The target is the GBS Bsp-like repeat-containing protein from Streptococcus.

Target sequence: QKAFAEYSTGKPNVPVSEDLSIDVDKSAGTFTITAKNLKGFENYKEIKIPFWSHAKGMDDIKWYTPVRQSDGSYKVVAKAIDHENVDGRYEGQIFYYDAQGQRKFVQKAFAEYSTGKP

Starting binder: SLLKRAKKAVDDIVDILVNANKPPGEAVNKGGKRVKVPGAAGAAAPDMPKNLTKDQFRKALKNTLPDISDKDIKKLAKMLEPEFKRLLKALQ

Structure prediction before any mutation:
């Protein structure tokens, strides 16, 4: 059963927050994944961003380690070719691992991708 | 050990699926209070299934542990699929 949002404007109804965003560059075939405002976290040891296309479940999942920027945000670039250039919705989640190795989910975001191939 | 790494990967995959099926914009719970996330539509991710087929689970496991051979991944996925299904049922 599908839940239908009011998807009549042509814009993707993708939930995006200040904490995690995914910007698509169709011409470059890239996804720029940015995590901001990572507050209230203590001695986190590492940050991981699993990222995959929805079309076949999780067949193309990859685990990215974002790089901390001077403004405190974390960024990583994923290439569509590394995810089989699949058309459709992509999802990224952000996890922190604390000093004890416990995994904590923070946020998720979506991107809509089309190859646009003629 | 290989088995220990694979069990951790199963936990990771279960977590991802559980989170993929939660409404977007669920508040970050700090100090036991929930806060609203701006711009949330409340819609679930409609294209993401609540579980995986045997082949999808094996592929997810391989892509989580890409250094492990295809032969070993097939054995681990077969061994751990019951735990994967059990954890999904318990957490959804």
């Amino acid at each position: 059963q599908k839940a239908f949002a009011e998807y009549s404007t042509g814009k993707p109804n993708v939930p995006v927050s200040e904490d995690l965003s995914i910007d698509v560059d169709k011409s470059a075939g890239t996804f720029t994944i940015t995590a901001k405002n990572l507050k209230g976290f203590e001695n986190y040891k590492e940050i991981k961003i699993p990222f995959w296309s929805h079309a076949k479940g999780m067949d193309d999942i990859k685990w990215y380690t974002p790089v901390r920027q001077s403004d405190g945000s974390y960024k990583v670039v994923a290439k569509a070719i590394d995810h089989e250039n699949v058309d459709g919705r992509y999802e990224g989640q952000i996890f922190y691992y604390d000093a004890q190795g416990q995994r904590k989910f923070v946020q998720k975001a979506f991107a809509e991708y089309s190859t646009g191939k003629p | 050990s290989l088995l220990k790494r694979a069990k951790k990967a199963v936990d990771d995959i279960v977590d991802i699926l559980v989170n993929a099926n939660k409404p977007p914009g669920e508040a970050v719970n700090k100090g036991g209070k929930r806060v609203k996330v701006p711009g949330a539509a409340g819609a679930a991710a409609p294209d993401m299934p609540k579980n995986l087929t045997k082949d999808q689970f094996r592929k997810a496991l391989k892509n989580t542990l890409p250094d492990i051979s295809d032969k070993d991944i097939k054995k681990l996925a077969k061994m751990l699929e019951p735990e994967f299904k059990r954890l999904l049922k318990a957490l959804q």

All structures and binding outcomes here are computed predictions, and none comes from an assay.

The P24D+L52V variant's predicted binding parallels that of the starting design, which remains the baseline. In a binder loop, Pro24 only grazes the target's Lys108 and Phe110, whereas Asp24 rests against Lys108. The binder's Leu52 leans on target Met58, but the shorter valine merely brushes Gly57. The pose shifts, and gains and losses elsewhere appear to cancel.

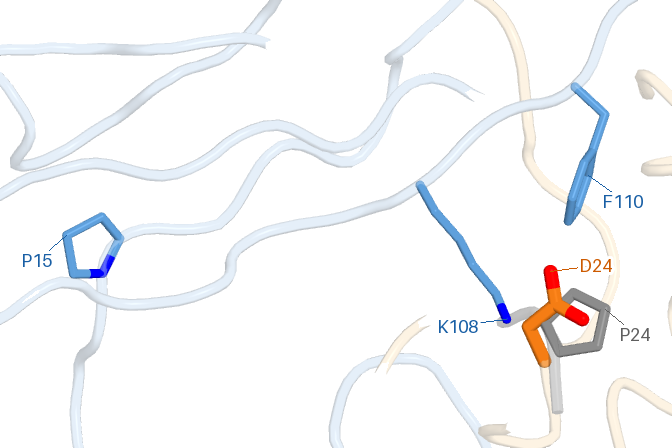
P24D near target Pro15, Lys108 and Phe110, with the old side chain in gray, the new one in orange and target residues in blue. In every panel, a dashed line is a polar contact in that particular model; the description keeps to bonds found in a majority of the models.

The binder is altered by D11M+N19R, and its predicted grip stays about the same. Both positions lie in the first helix. Met11 gives up the backbone hydrogen bond that Asp11 makes to target Arg103. Arg19 keeps the asparagine's contacts with target Phe105 and Lys108, and its longer chain also reaches Phe95, perhaps offsetting the packing that binder Asp15 loses as the pose moves.

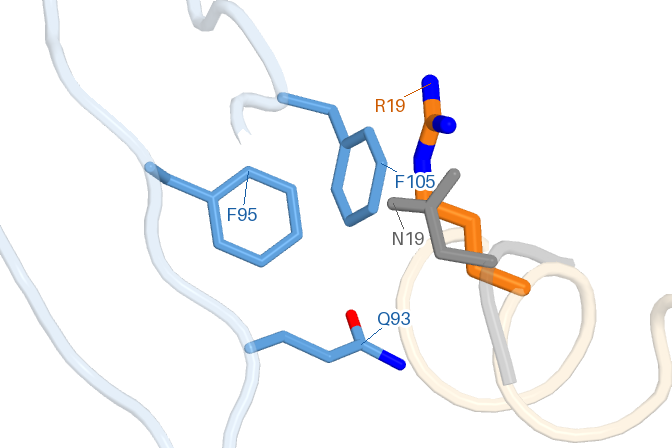
N19R with target Gln93, Phe95 and Phe105.

With P38L+D47L in place, the binder is predicted to match the baseline. Neither proline nor leucine at loop position 38 makes lasting contact with the target. Binder Asp47 skims target His54, and Leu47 skims both His54 and Arg89. The added hydrophobic surface probably buys little because it finds nowhere to settle.

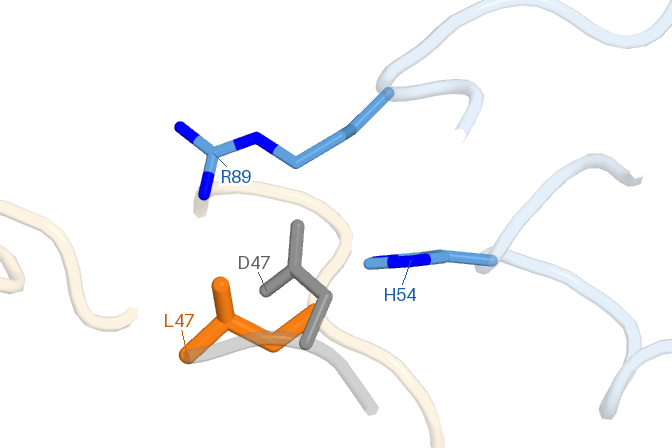
D47L with target His54 and Arg89.

The L17N+V18A variant outperforms the baseline in predicted binding. In the first helix, Asn17 lies against target Met58 just as leucine does, while position 18 makes no sustained contact either way. The pose shifts, bringing binder Ala27 onto target Phe105 and binder Ala60 onto Met58, although binder Lys59 loses its salt bridge to target Asp59. This reseating may explain the gain, but neither change can be credited alone. Both carry forward as the new baseline.

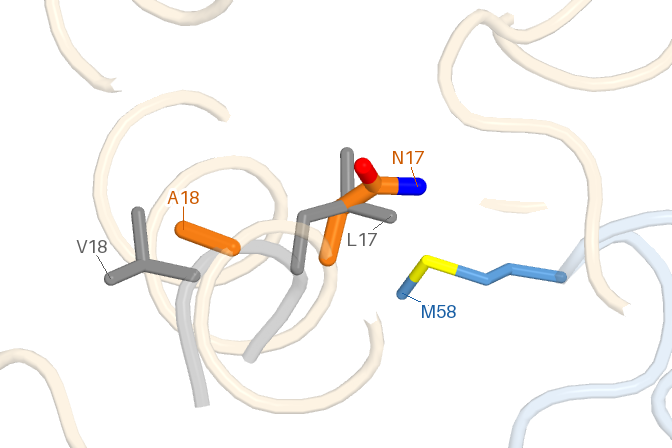
L17N+V18A with target Met58.

Changing the binder by V28L+N29Q+K59E loosens its predicted grip, so the baseline stands. In the first strand, Asn29 hydrogen-bonds to the backbone of target Phe105, whereas the longer Gln29 lies against target Asp19 instead. Position 28 stays marginal. In the second helix, Glu59 still touches target Asp59, now pairing two negative charges. The lost bond and the repulsion are both plausible causes.

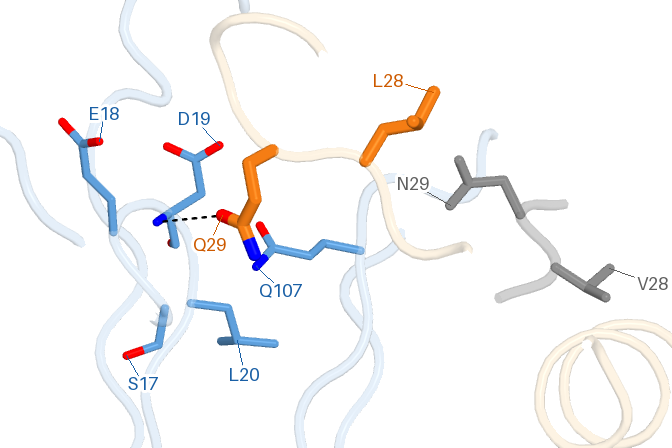
V28L+N29Q with target Ser17, Glu18, Asp19, Leu20 and Gln107, the old binder overlaid on the new pose.

With K8D+K33E in place, the binder is expected to do about as well as the baseline. Lys8, in the first helix, has only glancing contact with target Tyr97, which Asp8 loses. Position 33, in the second strand, stays off the interface. These charge reversals probably sit too far out to matter much, and the pair is not kept.

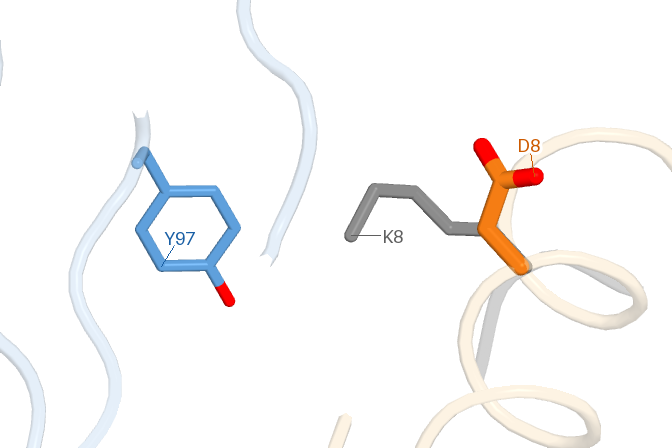
K8D with target Tyr97.

The N19L+A43L+A45D variant's computed binding is level with the baseline. In a binder loop, Leu43 settles onto target Phe110, and Asp45 hydrogen-bonds to His54 and meets Arg89, where the alanines hardly engage. However, Leu19 cannot make the asparagine's side-chain hydrogen bond to target Gln93, though it does reach Phe95, and binder Ala27 leaves target Phe105. It looks like an even trade.

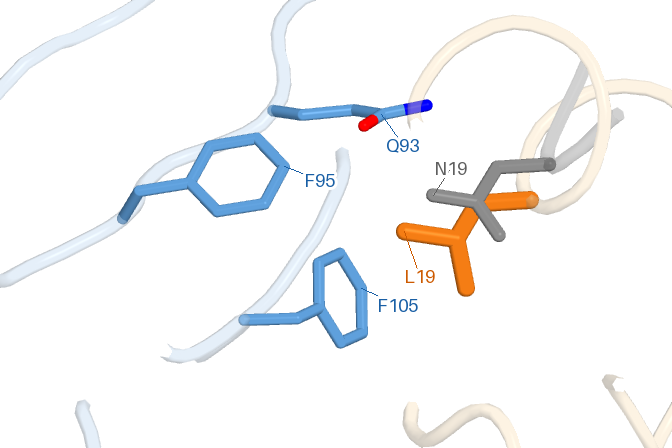
N19L with target Gln93, Phe95 and Phe105.

The binder takes on K22E+P38S, leaving its modelled grip much as it was. Glu22 loses the backbone hydrogen bond that Lys22 makes to target Lys108, and forms no salt bridge despite its opposite charge. Ser38 nestles against target Ala109, where proline only skirts the surface. One loop's gain may cover the other's loss.

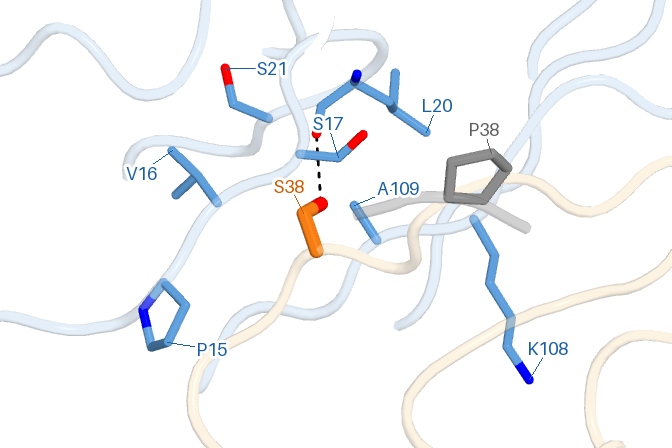
P38S with target Pro15, Ser17, Lys108, Ala109 and their neighbors, the old binder overlaid on the new pose.

With I16K+V37I in place, the binder is predicted to fall far below the baseline. Binder Ile16 normally reaches from the first helix into a hydrophobic patch formed by target Pro50, Trp52, Met58, Ile61, Trp63 and Phe95. Loop residue Val37 rests on target Phe105 and Gln107. The variant cannot be placed reliably on the target, so its contacts are unknown. Burying a lysine's charge in that patch is the likelier problem, though the conservative V37I is not tested separately.

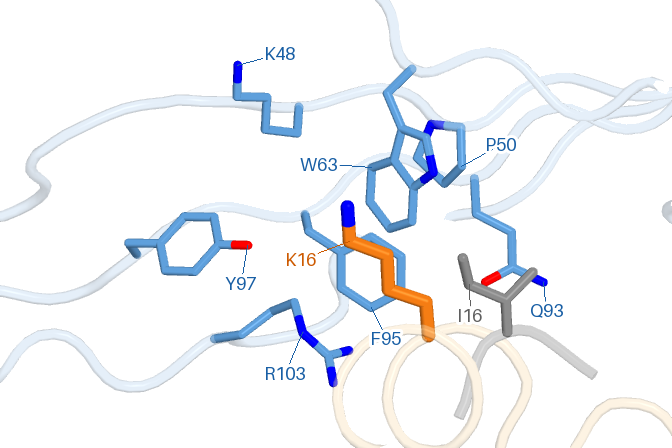
I16K overlaid on the baseline pose, among target residues including Pro50, Trp63, Gln93 and Phe95.

The D15E+K22A+P38A variant's predicted binding parallels the baseline. Glu15 preserves the first helix's salt bridge from this position to target Arg103, while its packing moves from Arg103 to Phe95. Ala22 retains the hydrogen bond to target Lys108, which uses the binder's backbone and so needs no lysine. Ala38 adds a backbone bond to target Gln107, with no clear net benefit.

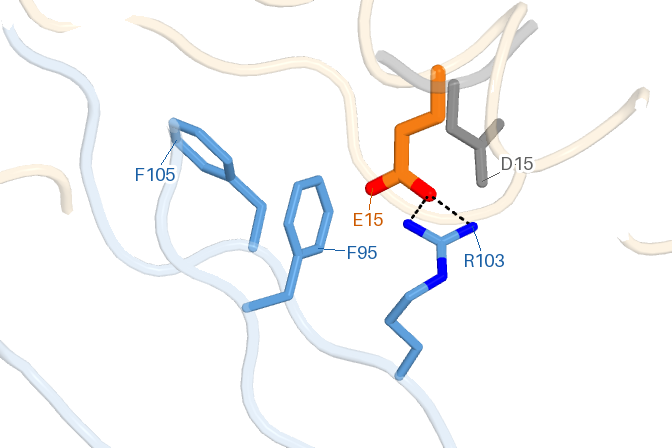
D15E with target Phe95, Arg103 and Phe105.

The binder is altered by A27E+K59P, and its predicted grip loosens sharply. Ala27 in the first strand sits against target Phe105, but the larger, charged glutamate finds no stable partner. Pro59 all but loses the lysine's contact with target Asp59, and proline may also distort the second helix. As the pose shifts, binder Met48 comes off target Trp52 and His54. Either change could be responsible.

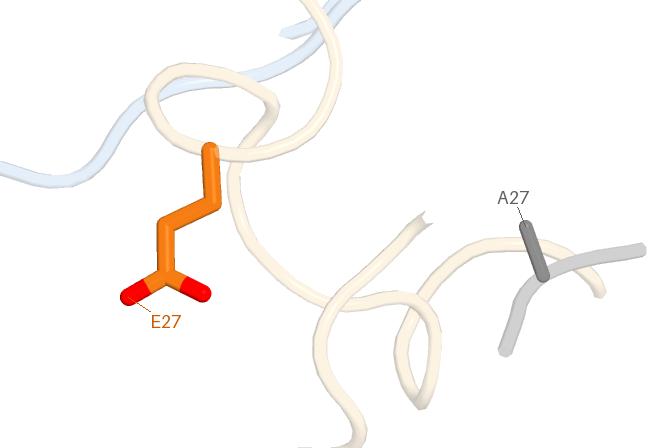
A27E with the old binder overlaid on the new pose and no target residue near enough to draw.

Carrying P49F+Q56M, the binder underperforms the baseline by a wide predicted margin. Gln56 in the second helix hydrogen-bonds to the backbone of target Lys56 and lies against Lys56 and Asp59. Methionine cannot donate that bond and scarcely meets this target loop. Binder Phe49 swaps proline's contact with target Gly57 for Met58, while binder Asn17 loses Met58 in the shifted pose. The missing bond and the added bulk may both unseat the binder.

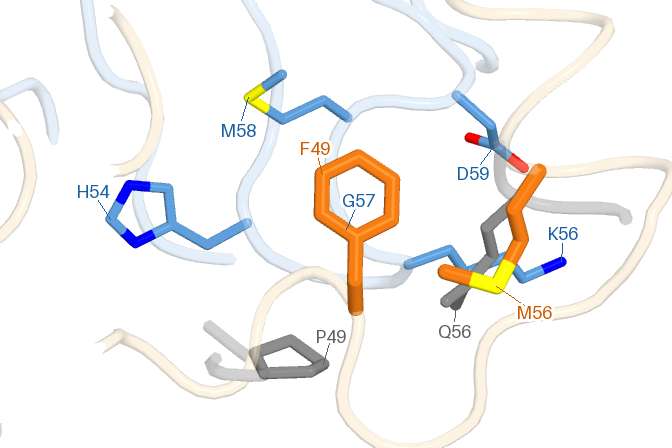
P49F+Q56M with target His54, Lys56, Gly57, Met58 and Asp59.

The D15N+Q56F variant's computed binding falls short of the baseline. Neutral Asn15 holds target Arg103 by a hydrogen bond in place of a salt bridge, although binder Asp11 picks up a bridge to it. Phe56 gives up the bond to target Lys56 and moves onto Met58, which binder Ile13 and Leu52 both leave. This second setback with a nonpolar residue at binder position 56 suggests that the glutamine matters, though neither variant isolates it.

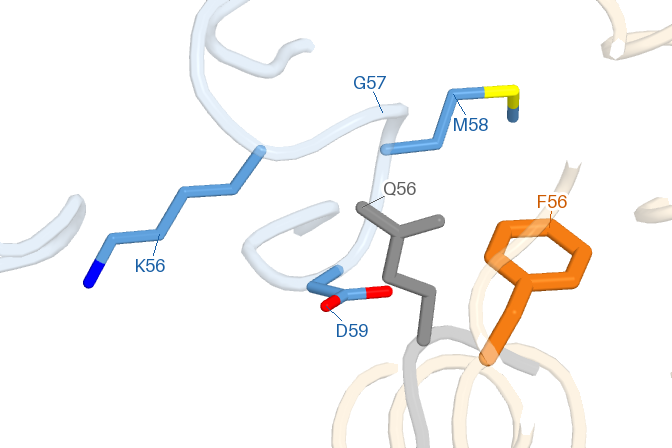
Q56F with target Lys56, Gly57, Met58 and Asp59.

Altering the binder by D47Q+D55K+T64H greatly weakens its modelled grip. In the second helix, His64 both touches and hydrogen-bonds to target Trp63, as threonine does, and position 55 stays clear of the target. Loop residue Gln47 only grazes target His54. The pose moves, parting binder Asn17 from target Met58 and binder Ala20 from target Trp52, but contacts at the changed positions do not explain so large a drop.

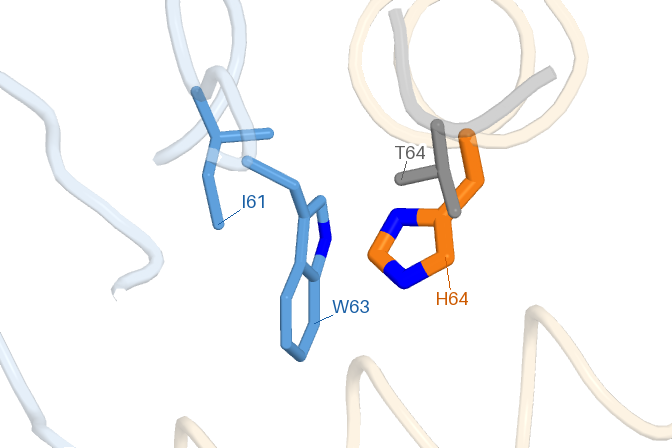
T64H with target Ile61 and Trp63.

With A20W+K30Y+A44W in place, the binder is predicted to underperform the baseline. Ala20 in the first helix fits against target Trp52, whereas Trp20 loses that fit and makes a backbone hydrogen bond to Lys108. In the loops, Trp44 finds target Phe110, and Tyr30 loses a faint contact with Arg103. The extra bulk may force the accompanying shift in pose, which costs binder Ile16, Asn17 and Ala27 some of their packing.

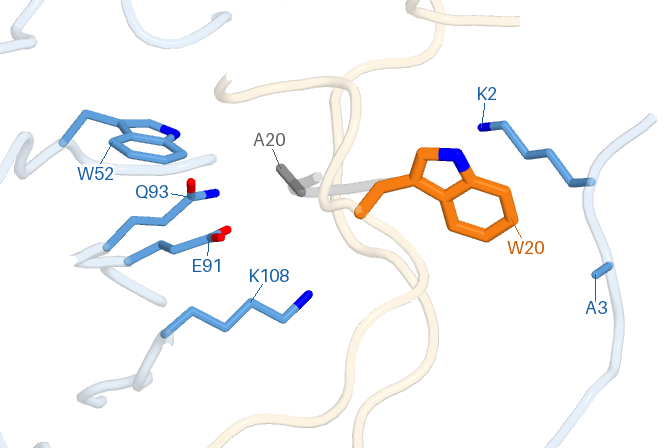
A20W among target residues including Trp52, Glu91, Gln93 and Lys108.

The K8D+K22M+D47F variant's predicted binding surpasses the baseline, and its changes are kept. Neither Asp8 in the first helix nor Phe47 in a loop holds on to the target, and Met22 retains the lysine's backbone bond to target Lys108. These contacts do not explain the gain, which may be indirect: binder Lys30 now lies along target Gln102 and Arg103, bonding backbone to backbone with the latter, although some packing is lost elsewhere. K8D also appears in an earlier neutral pair, and no single change can take the credit.

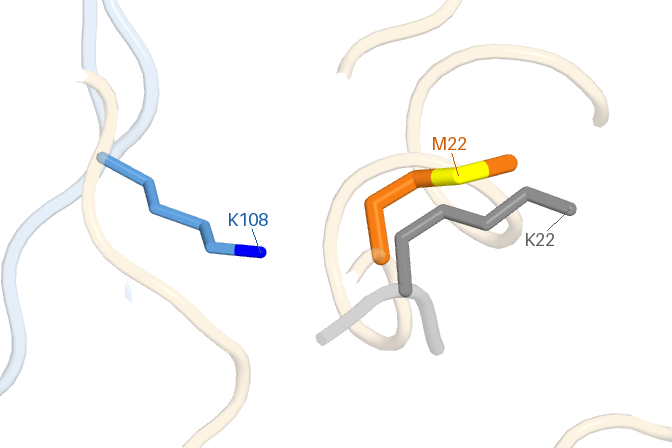
K22M with target Lys108.

That variant is the best design overall, differing from the start by K8D+L17N+V18A+K22M+D47F. It is predicted to bind far better than the starting binder, and its interface is modelled with confidence.

Final binder: SLLKRAKDAVDDIVDINANANMPPGEAVNKGGKRVKVPGAAGAAAPFMPKNLTKDQFRKALKNTLPDISDKDIKKLAKMLEPEFKRLLKALQ

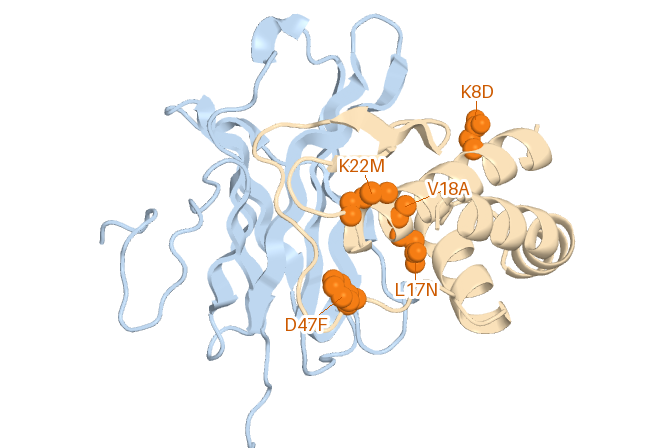
The final complex, with the target in pale blue, the binder in pale orange and side chains that differ from the start as orange spheres.

The predictions favor a hydrophobic anchor at binder position 16, where isoleucine sits among target Pro50, Trp52, Met58, Trp63 and Phe95. Binder Ile13, Met48, Leu52 and Ala60 add nonpolar packing around target Met58, with room for polar Asn17 alongside. Small Ala27 and hydrophobic Val37 on the binder cover target Phe105.

Around this core, they favor well-placed polar groups. Acidic side chains at binder positions 12 and 15 pair with target Arg103. Binder Asn19 and Thr64 hydrogen-bond to target Gln93 and Trp63, while the amides of binder Asn29, Gln56 and Asn63 reach the target backbone at Phe105, Lys56 and Asp59, respectively. Binder position 22 bonds through its own backbone, whether it holds lysine, alanine or methionine.

Because the changes come in groups, the things to avoid on the binder are inferences: charge at 16 or 27, a nonpolar residue at 56, acid or proline at 59, a longer side chain at 29, and bulky rings at 20, 49 or 64. Both predicted gains come with new contacts at unchanged residues, which suggests keeping the anchor and its polar surroundings while varying the positions that influence how they sit on the target.